Mutating a nanobody against a DUF3221 domain protein

The target was a DUF3221 domain-containing protein from Eubacteriales, possibly a single domain of it. Its site combined a short helix, the edge of a strand, and an aspartate-rich loop carrying a tyrosine. The binder was a 124-residue nanobody that approached mainly through its CDR2 and CDR3 loops.

Target sequence: MDYIIEHEPSITGIVEKVEENFIMIYINTEGYPNGASCKVSLDVENDDSYTDVSVGDEVVVYYNGEIAESAPLQINTVYGITLKTPANRDIE

Starting nanobody: QVQLVESGGGSVQAGGSLRLSCAASGSLSSLKTLAWFRQAPGKGREGVAVIARSPTYADAVKGRFTISQDNAKNTLYLQMNSLKPEDTAMYYCAAADLEPLFAPGRLRYFMDYWGQGTQVTVSS

All structures and binding effects described here were computed, and none was measured. Residues are numbered sequentially along each chain, without an antibody numbering scheme. Each trial mutated the best design so far, the incumbent, and was compared with it.

Trial 1. Mutating glycine 105 to leucine in CDR3 was predicted to impair binding. The glycine backbone had hydrogen-bonded to target Asp48, whereas the variant could not be placed with confidence. Glycine permits tight turns and takes little room, so leucine may have strained or crowded the loop.

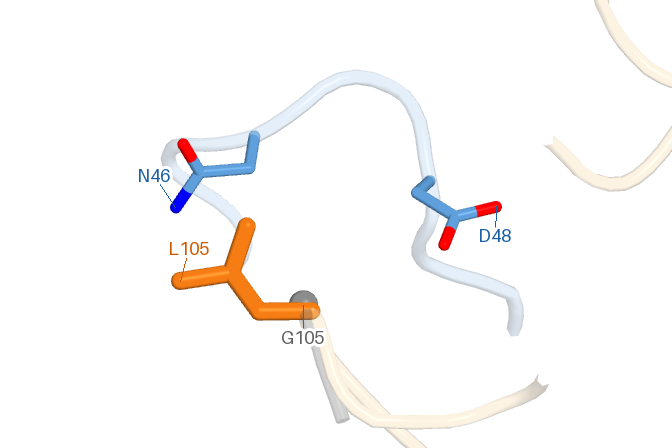
Glycine 105 to leucine near target Asn46 and Asp48, with the old side chain gray, the new one orange and target residues blue. Here and below, any dashes link polar atoms that lie close in one sampled model; a bond that most other predictions lack is treated as absent in the text.

Trial 2. Changing phenylalanine 102 to valine and proline 104 to valine, both in CDR3, lowered predicted affinity. Phe102 had packed against target Leu42, Asp43, Val78 and Ile81 and made a backbone hydrogen bond with Ile81, while Pro104 had only grazed the surface. No reliable complex emerged. Either the lost ring or a looser loop could have been responsible.

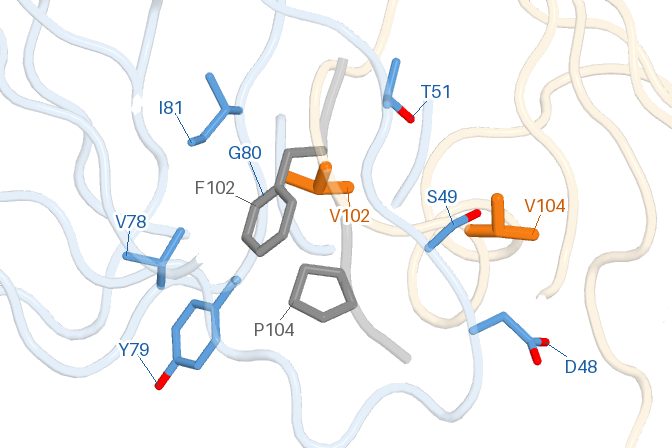
Phenylalanine 102 to valine and proline 104 to valine, with target Asp48, Ser49, Thr51 and Val78 to Ile81.

Trial 3. With phenylalanine 110 to arginine in CDR3, the design scored below the incumbent. The ring had lain against target Ile4, Ile5, Tyr62, Gly80 and Thr82, bridging helix and strand. The variant's position was uncertain, but a flexible, charged side chain was probably a poor substitute on this largely nonpolar patch.

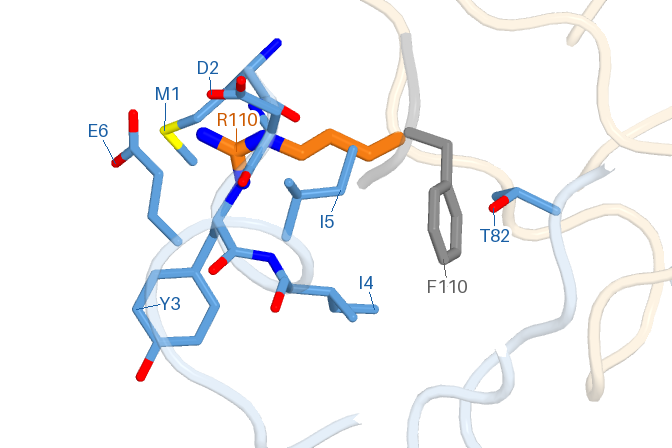
Phenylalanine 110 to arginine, overlaid on the earlier design's pose, with target Met1 to Glu6 and Thr82.

Trial 4. Phenylalanine 110 to alanine made the nanobody less likely to bind, by the model, and left no dependable pose. Alanine brought no charge but removed most of the side chain. Together with the arginine result, this suggested that the patch needed a large hydrophobic group to cover it.

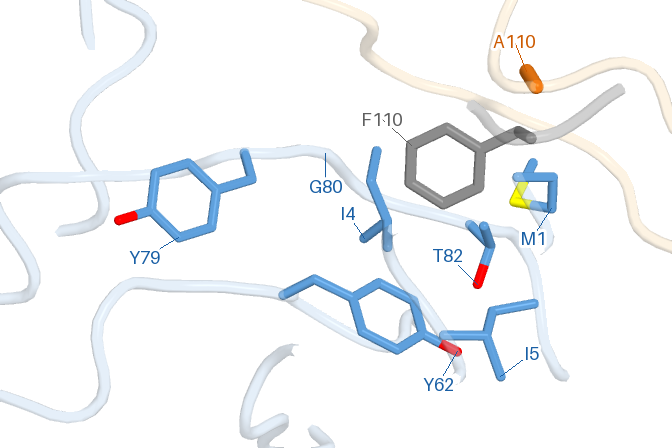
Phenylalanine 110 to alanine, with target Ile4, Ile5, Tyr62, Gly80 and Thr82.

Trial 5. Predicted affinity fell when phenylalanine 102 to isoleucine was tried alone. The model could not settle on a binding arrangement. Isoleucine, like valine, is hydrophobic but branches next to the backbone, so the reach or flat shape of the ring probably mattered among target Leu42, Val78 and Ile81.

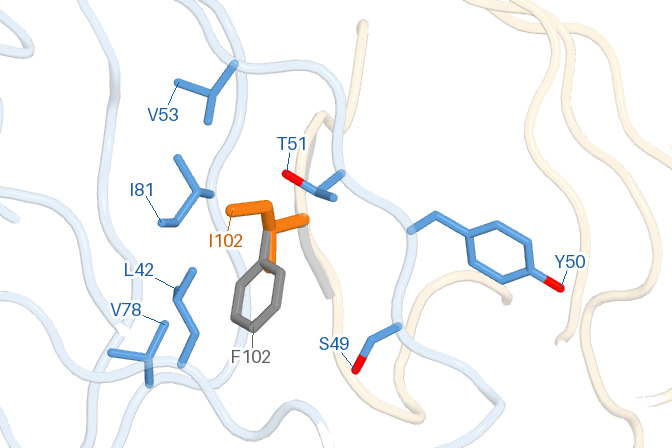
Phenylalanine 102 to isoleucine, with target Leu42, Val53, Val78 and Ile81.

Trial 6. The CDR3 mutation leucine 107 to valine scored below the incumbent. Leu107 had rested on the ring of target Tyr50, which the shorter valine may have struggled to reach. Without a trustworthy pose, that could not be checked, and the starting design remained the incumbent.

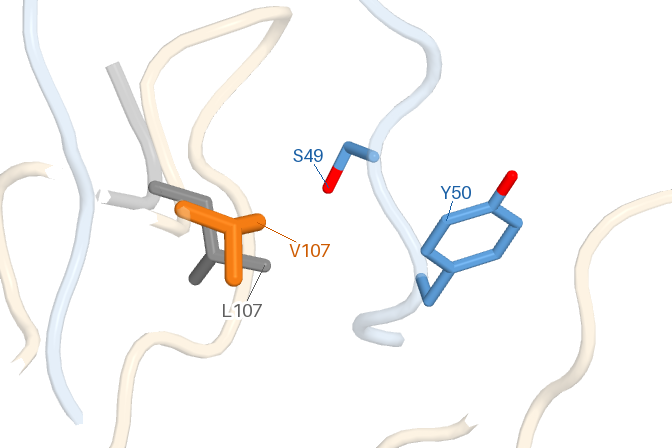
Leucine 107 to valine beside target Ser49 and Tyr50.

Trial 7. Threonine 56 to tyrosine in CDR2, together with leucine 98 to valine in CDR3, was predicted to improve binding greatly. Thr56 had packed only on target Tyr50. Tyr56 spread across Asp48, Ser49 and Tyr50 and hydrogen-bonded to the Asp48 backbone, using both its broad ring and its polar tip. Val98 touched target Ile5, as leucine had. The new contacts pointed toward the tyrosine, but neither mutation was tested alone. Both were kept, although binder Glu99 now lay close to the like charge of target Asp52.

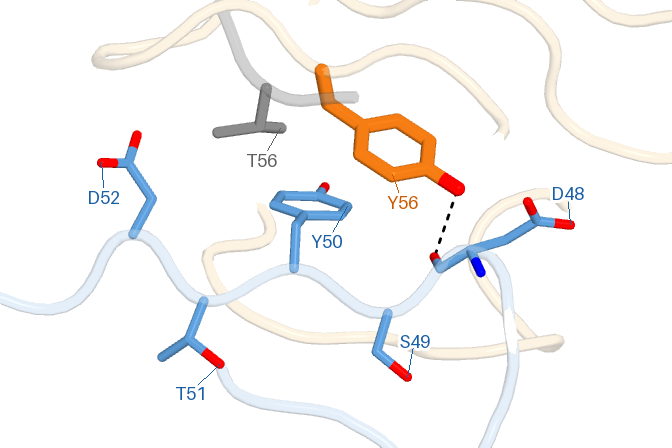
Threonine 56 to tyrosine, with target Asp48 to Asp52.

Trial 8. Predicted affinity was higher with glutamate 99 to methionine in CDR3. Methionine preserved the backbone hydrogen bond and packing with target Leu83 while removing the negative charge near Asp52. Elsewhere, binder Arg53 gained a salt bridge with Asp52, and binder Tyr109 and Asp112 gained hydrogen bonds with target Ile4 and Tyr3, respectively. Relief of repulsion plausibly contributed, and this design became the incumbent.

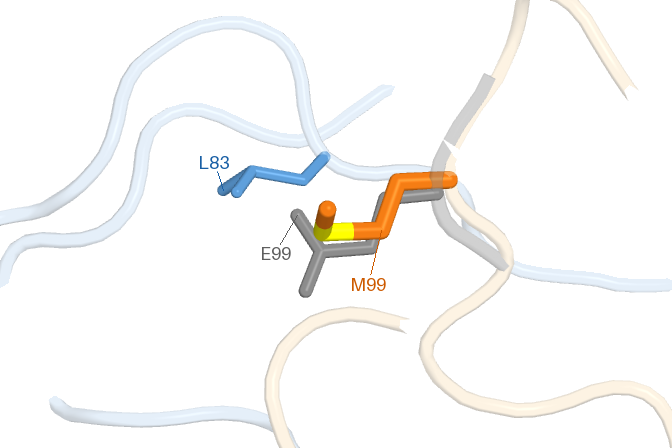
Glutamate 99 to methionine beside target Leu83.

Trial 9. Alanine 103 to leucine in CDR3 was predicted to impair binding severely. Alanine had just brushed target Tyr79 and Gly80. Leu103 gained a backbone hydrogen bond with target Tyr50, but binder Arg106 and Tyr109 lost their packing and backbone bond, respectively, with target Ile4. The added bulk may have shifted the loop away from the helix.

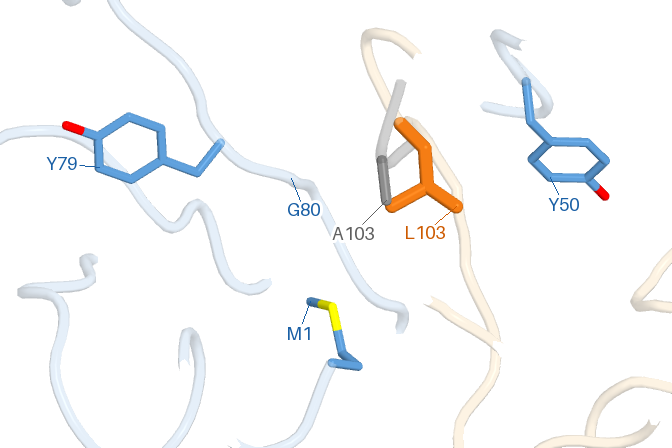
Alanine 103 to leucine, with target Met1, Tyr50, Tyr79 and Gly80.

Trial 10. After leucine 101 to phenylalanine in CDR3, the design scored far below the incumbent. Leu101 had made backbone hydrogen bonds to target Asp52 and Ile81, linking loop and strand, and had packed among Asp52, Val53, Thr82 and Leu83. Phenylalanine reached Val59, but its backbone bonded to Thr51 in place of Asp52, and binder Arg53 lost its salt bridge to Asp52. The ring seemed to fit only by disturbing its surroundings.

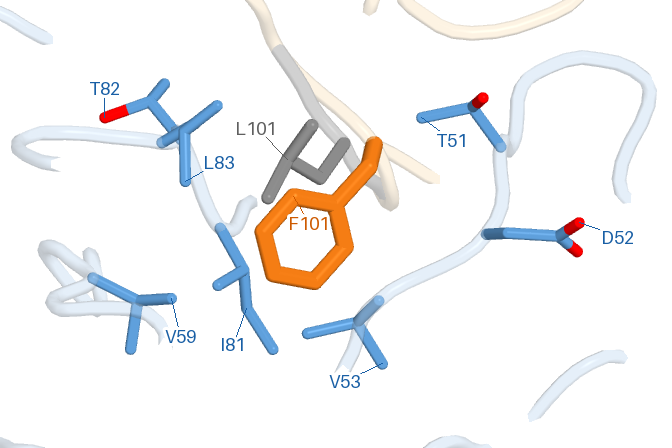
Leucine 101 to phenylalanine, with target Thr51 to Val53, Val59 and Ile81 to Leu83.

Trial 11. Leucine 101 to tryptophan left predicted affinity much lower. The larger ring extended to target Val15, Asp57 and Val59 and kept the backbone bond to Ile81, yet lost the bond to Asp52 and the packing on Thr82. As with phenylalanine, reaching further apparently did not compensate for losing leucine's fit.

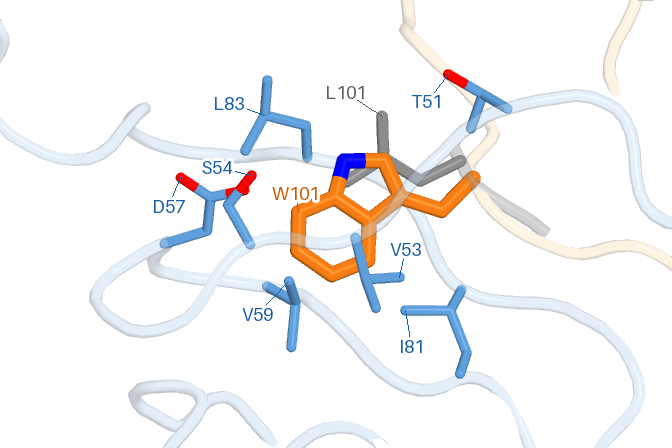
Leucine 101 to tryptophan, with target Val53, Asp57, Val59, Ile81 and Leu83.

Trial 12. With proline 100 to isoleucine in CDR3, the nanobody was far more likely to bind, by the model. Proline had made only slight contact with target Tyr50, Ile81 and Thr82, whereas the Ile100 backbone hydrogen-bonded to Tyr50. Proline lacks a backbone NH and restricts the chain, so replacing it may have enabled this bond. Binder Val50 regained packing on Tyr50, and binder Arg53 traded its Asp52 salt bridge for hydrogen bonds to target Asp52 and Ser54. The mutation was carried forward.

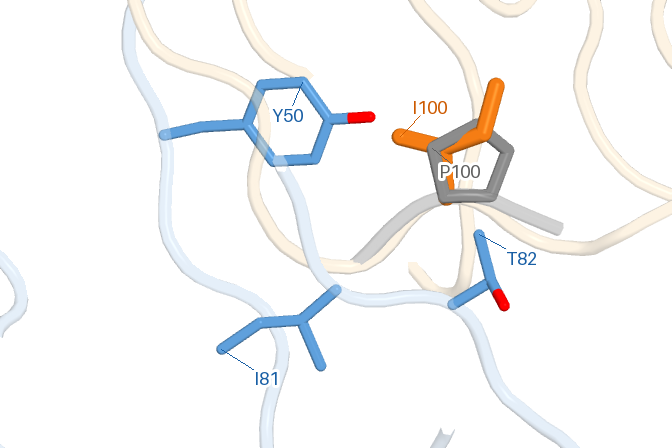
Proline 100 to isoleucine, with target Tyr50, Ile81 and Thr82.

Trial 13. Leucine 101 to histidine sharply reduced predicted affinity, and the variant had no convincing placement. Histidine offered a polar ring where leucine had nestled among target Val53, Ile81 and Leu83. All three rings tried here had fared poorly, suggesting a preference for leucine's aliphatic shape.

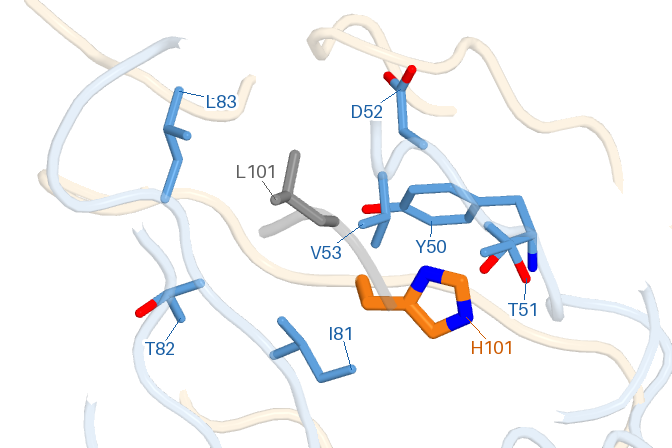
Leucine 101 to histidine, overlaid on the earlier design's pose, with target Tyr50 to Val53 and Ile81 to Leu83.

Trial 14. Valine 50 to leucine in CDR2 was predicted to impair binding. Both side chains packed on target Tyr50, but binder Asp59 lost a backbone hydrogen bond with target Asp47. The longer side chain may have nudged the acidic loop away while adding no new partner.

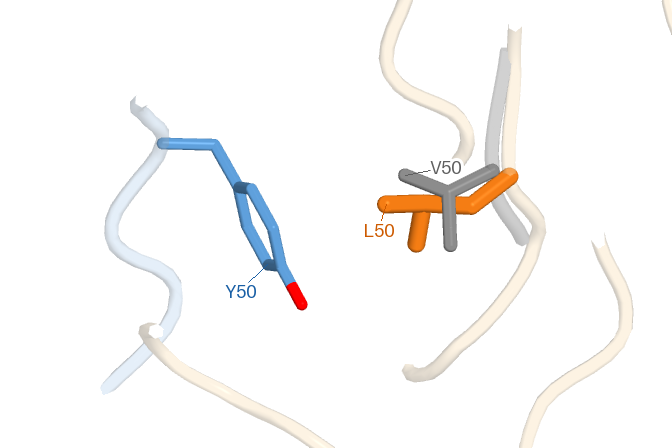
Valine 50 to leucine in the binder, beside target Tyr50.

Trial 15. A design combining alanine 52 to threonine in CDR2 with leucine 101 to asparagine in CDR3 scored far below the incumbent. Binder Ala52 had lightly touched target Tyr50 and Asp52, and the variant could not be positioned reliably. A polar amide in leucine's hydrophobic niche was a plausible cause, although the threonine's share could not be separated.

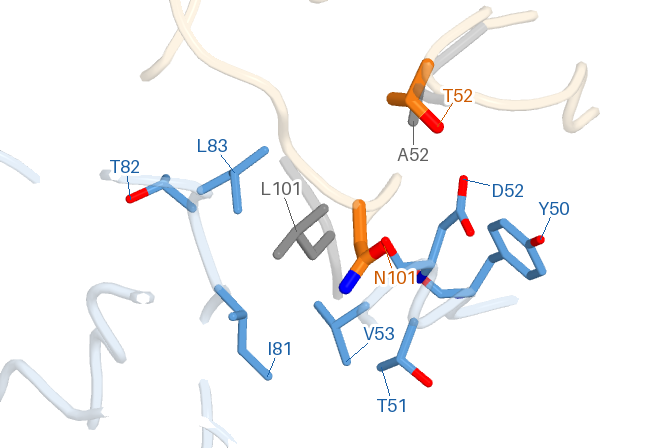
Leucine 101 to asparagine and alanine 52 to threonine, with target Tyr50 to Val53 and Ile81 to Leu83.

Trial 16. Methionine 99 to tryptophan in CDR3 left predicted affinity essentially unchanged. Tryptophan kept the same backbone bond and packing with target Leu83. Binder Arg53 recovered its salt bridge with target Asp52 but lost its hydrogen bond to Ser54. The position seemed to tolerate extra uncharged bulk without rewarding it, and the incumbent kept methionine.

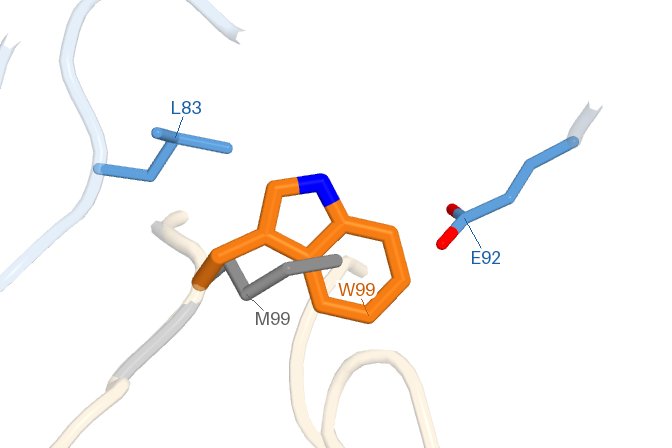
Methionine 99 to tryptophan, with target Leu83 and Glu92.

The best design was that of trial 12, carrying threonine 56 to tyrosine, leucine 98 to valine, glutamate 99 to methionine and proline 100 to isoleucine. Its predicted affinity was far higher than the starting design's, and its interface was modelled with confidence. In that complex, Tyr56 hydrogen-bonded to target Asp52, and Val98 packed on target Thr82.

Final nanobody: QVQLVESGGGSVQAGGSLRLSCAASGSLSSLKTLAWFRQAPGKGREGVAVIARSPYYADAVKGRFTISQDNAKNTLYLQMNSLKPEDTAMYYCAAADVMILFAPGRLRYFMDYWGQGTQVTVSS

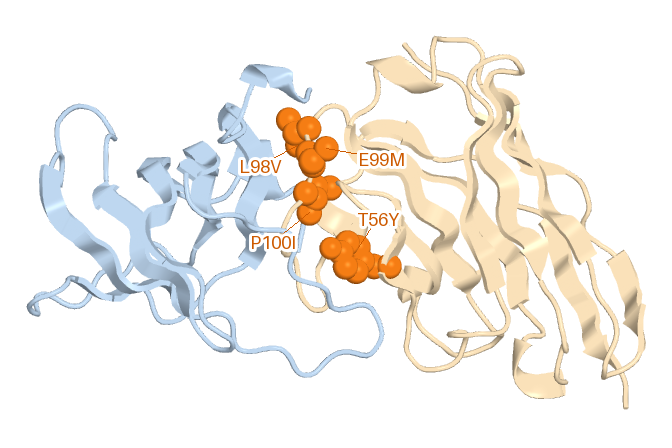
The final complex, with the target pale blue, the binder pale orange and the side chains that differ from the start as orange spheres.

The predictions favored a CDR3 that bonded through its backbone to target Ile81, Leu83 and Asp52 and anchored itself with well-fitted hydrophobic side chains. These were leucine at binder position 101, among target Val53, Ile81 and Leu83; phenylalanine at 102, against Leu42 and Val78; and phenylalanine at 110, over Ile4, Ile5 and Tyr62. They also favored an uncharged residue at binder position 99 and isoleucine over proline at 100. Around target Tyr50, they favored binder Val50, Leu107 and Tyr56, the last tested only alongside Val98. Binder Arg53, never varied, supplied a salt bridge to target Asp57. The changes to avoid, by these predictions, were rings or polar groups at binder position 101, loss of the ring at 102 or 110, added bulk at 50, 103 or 105, a shorter side chain at 107, and a negative charge at 99 near target Asp52.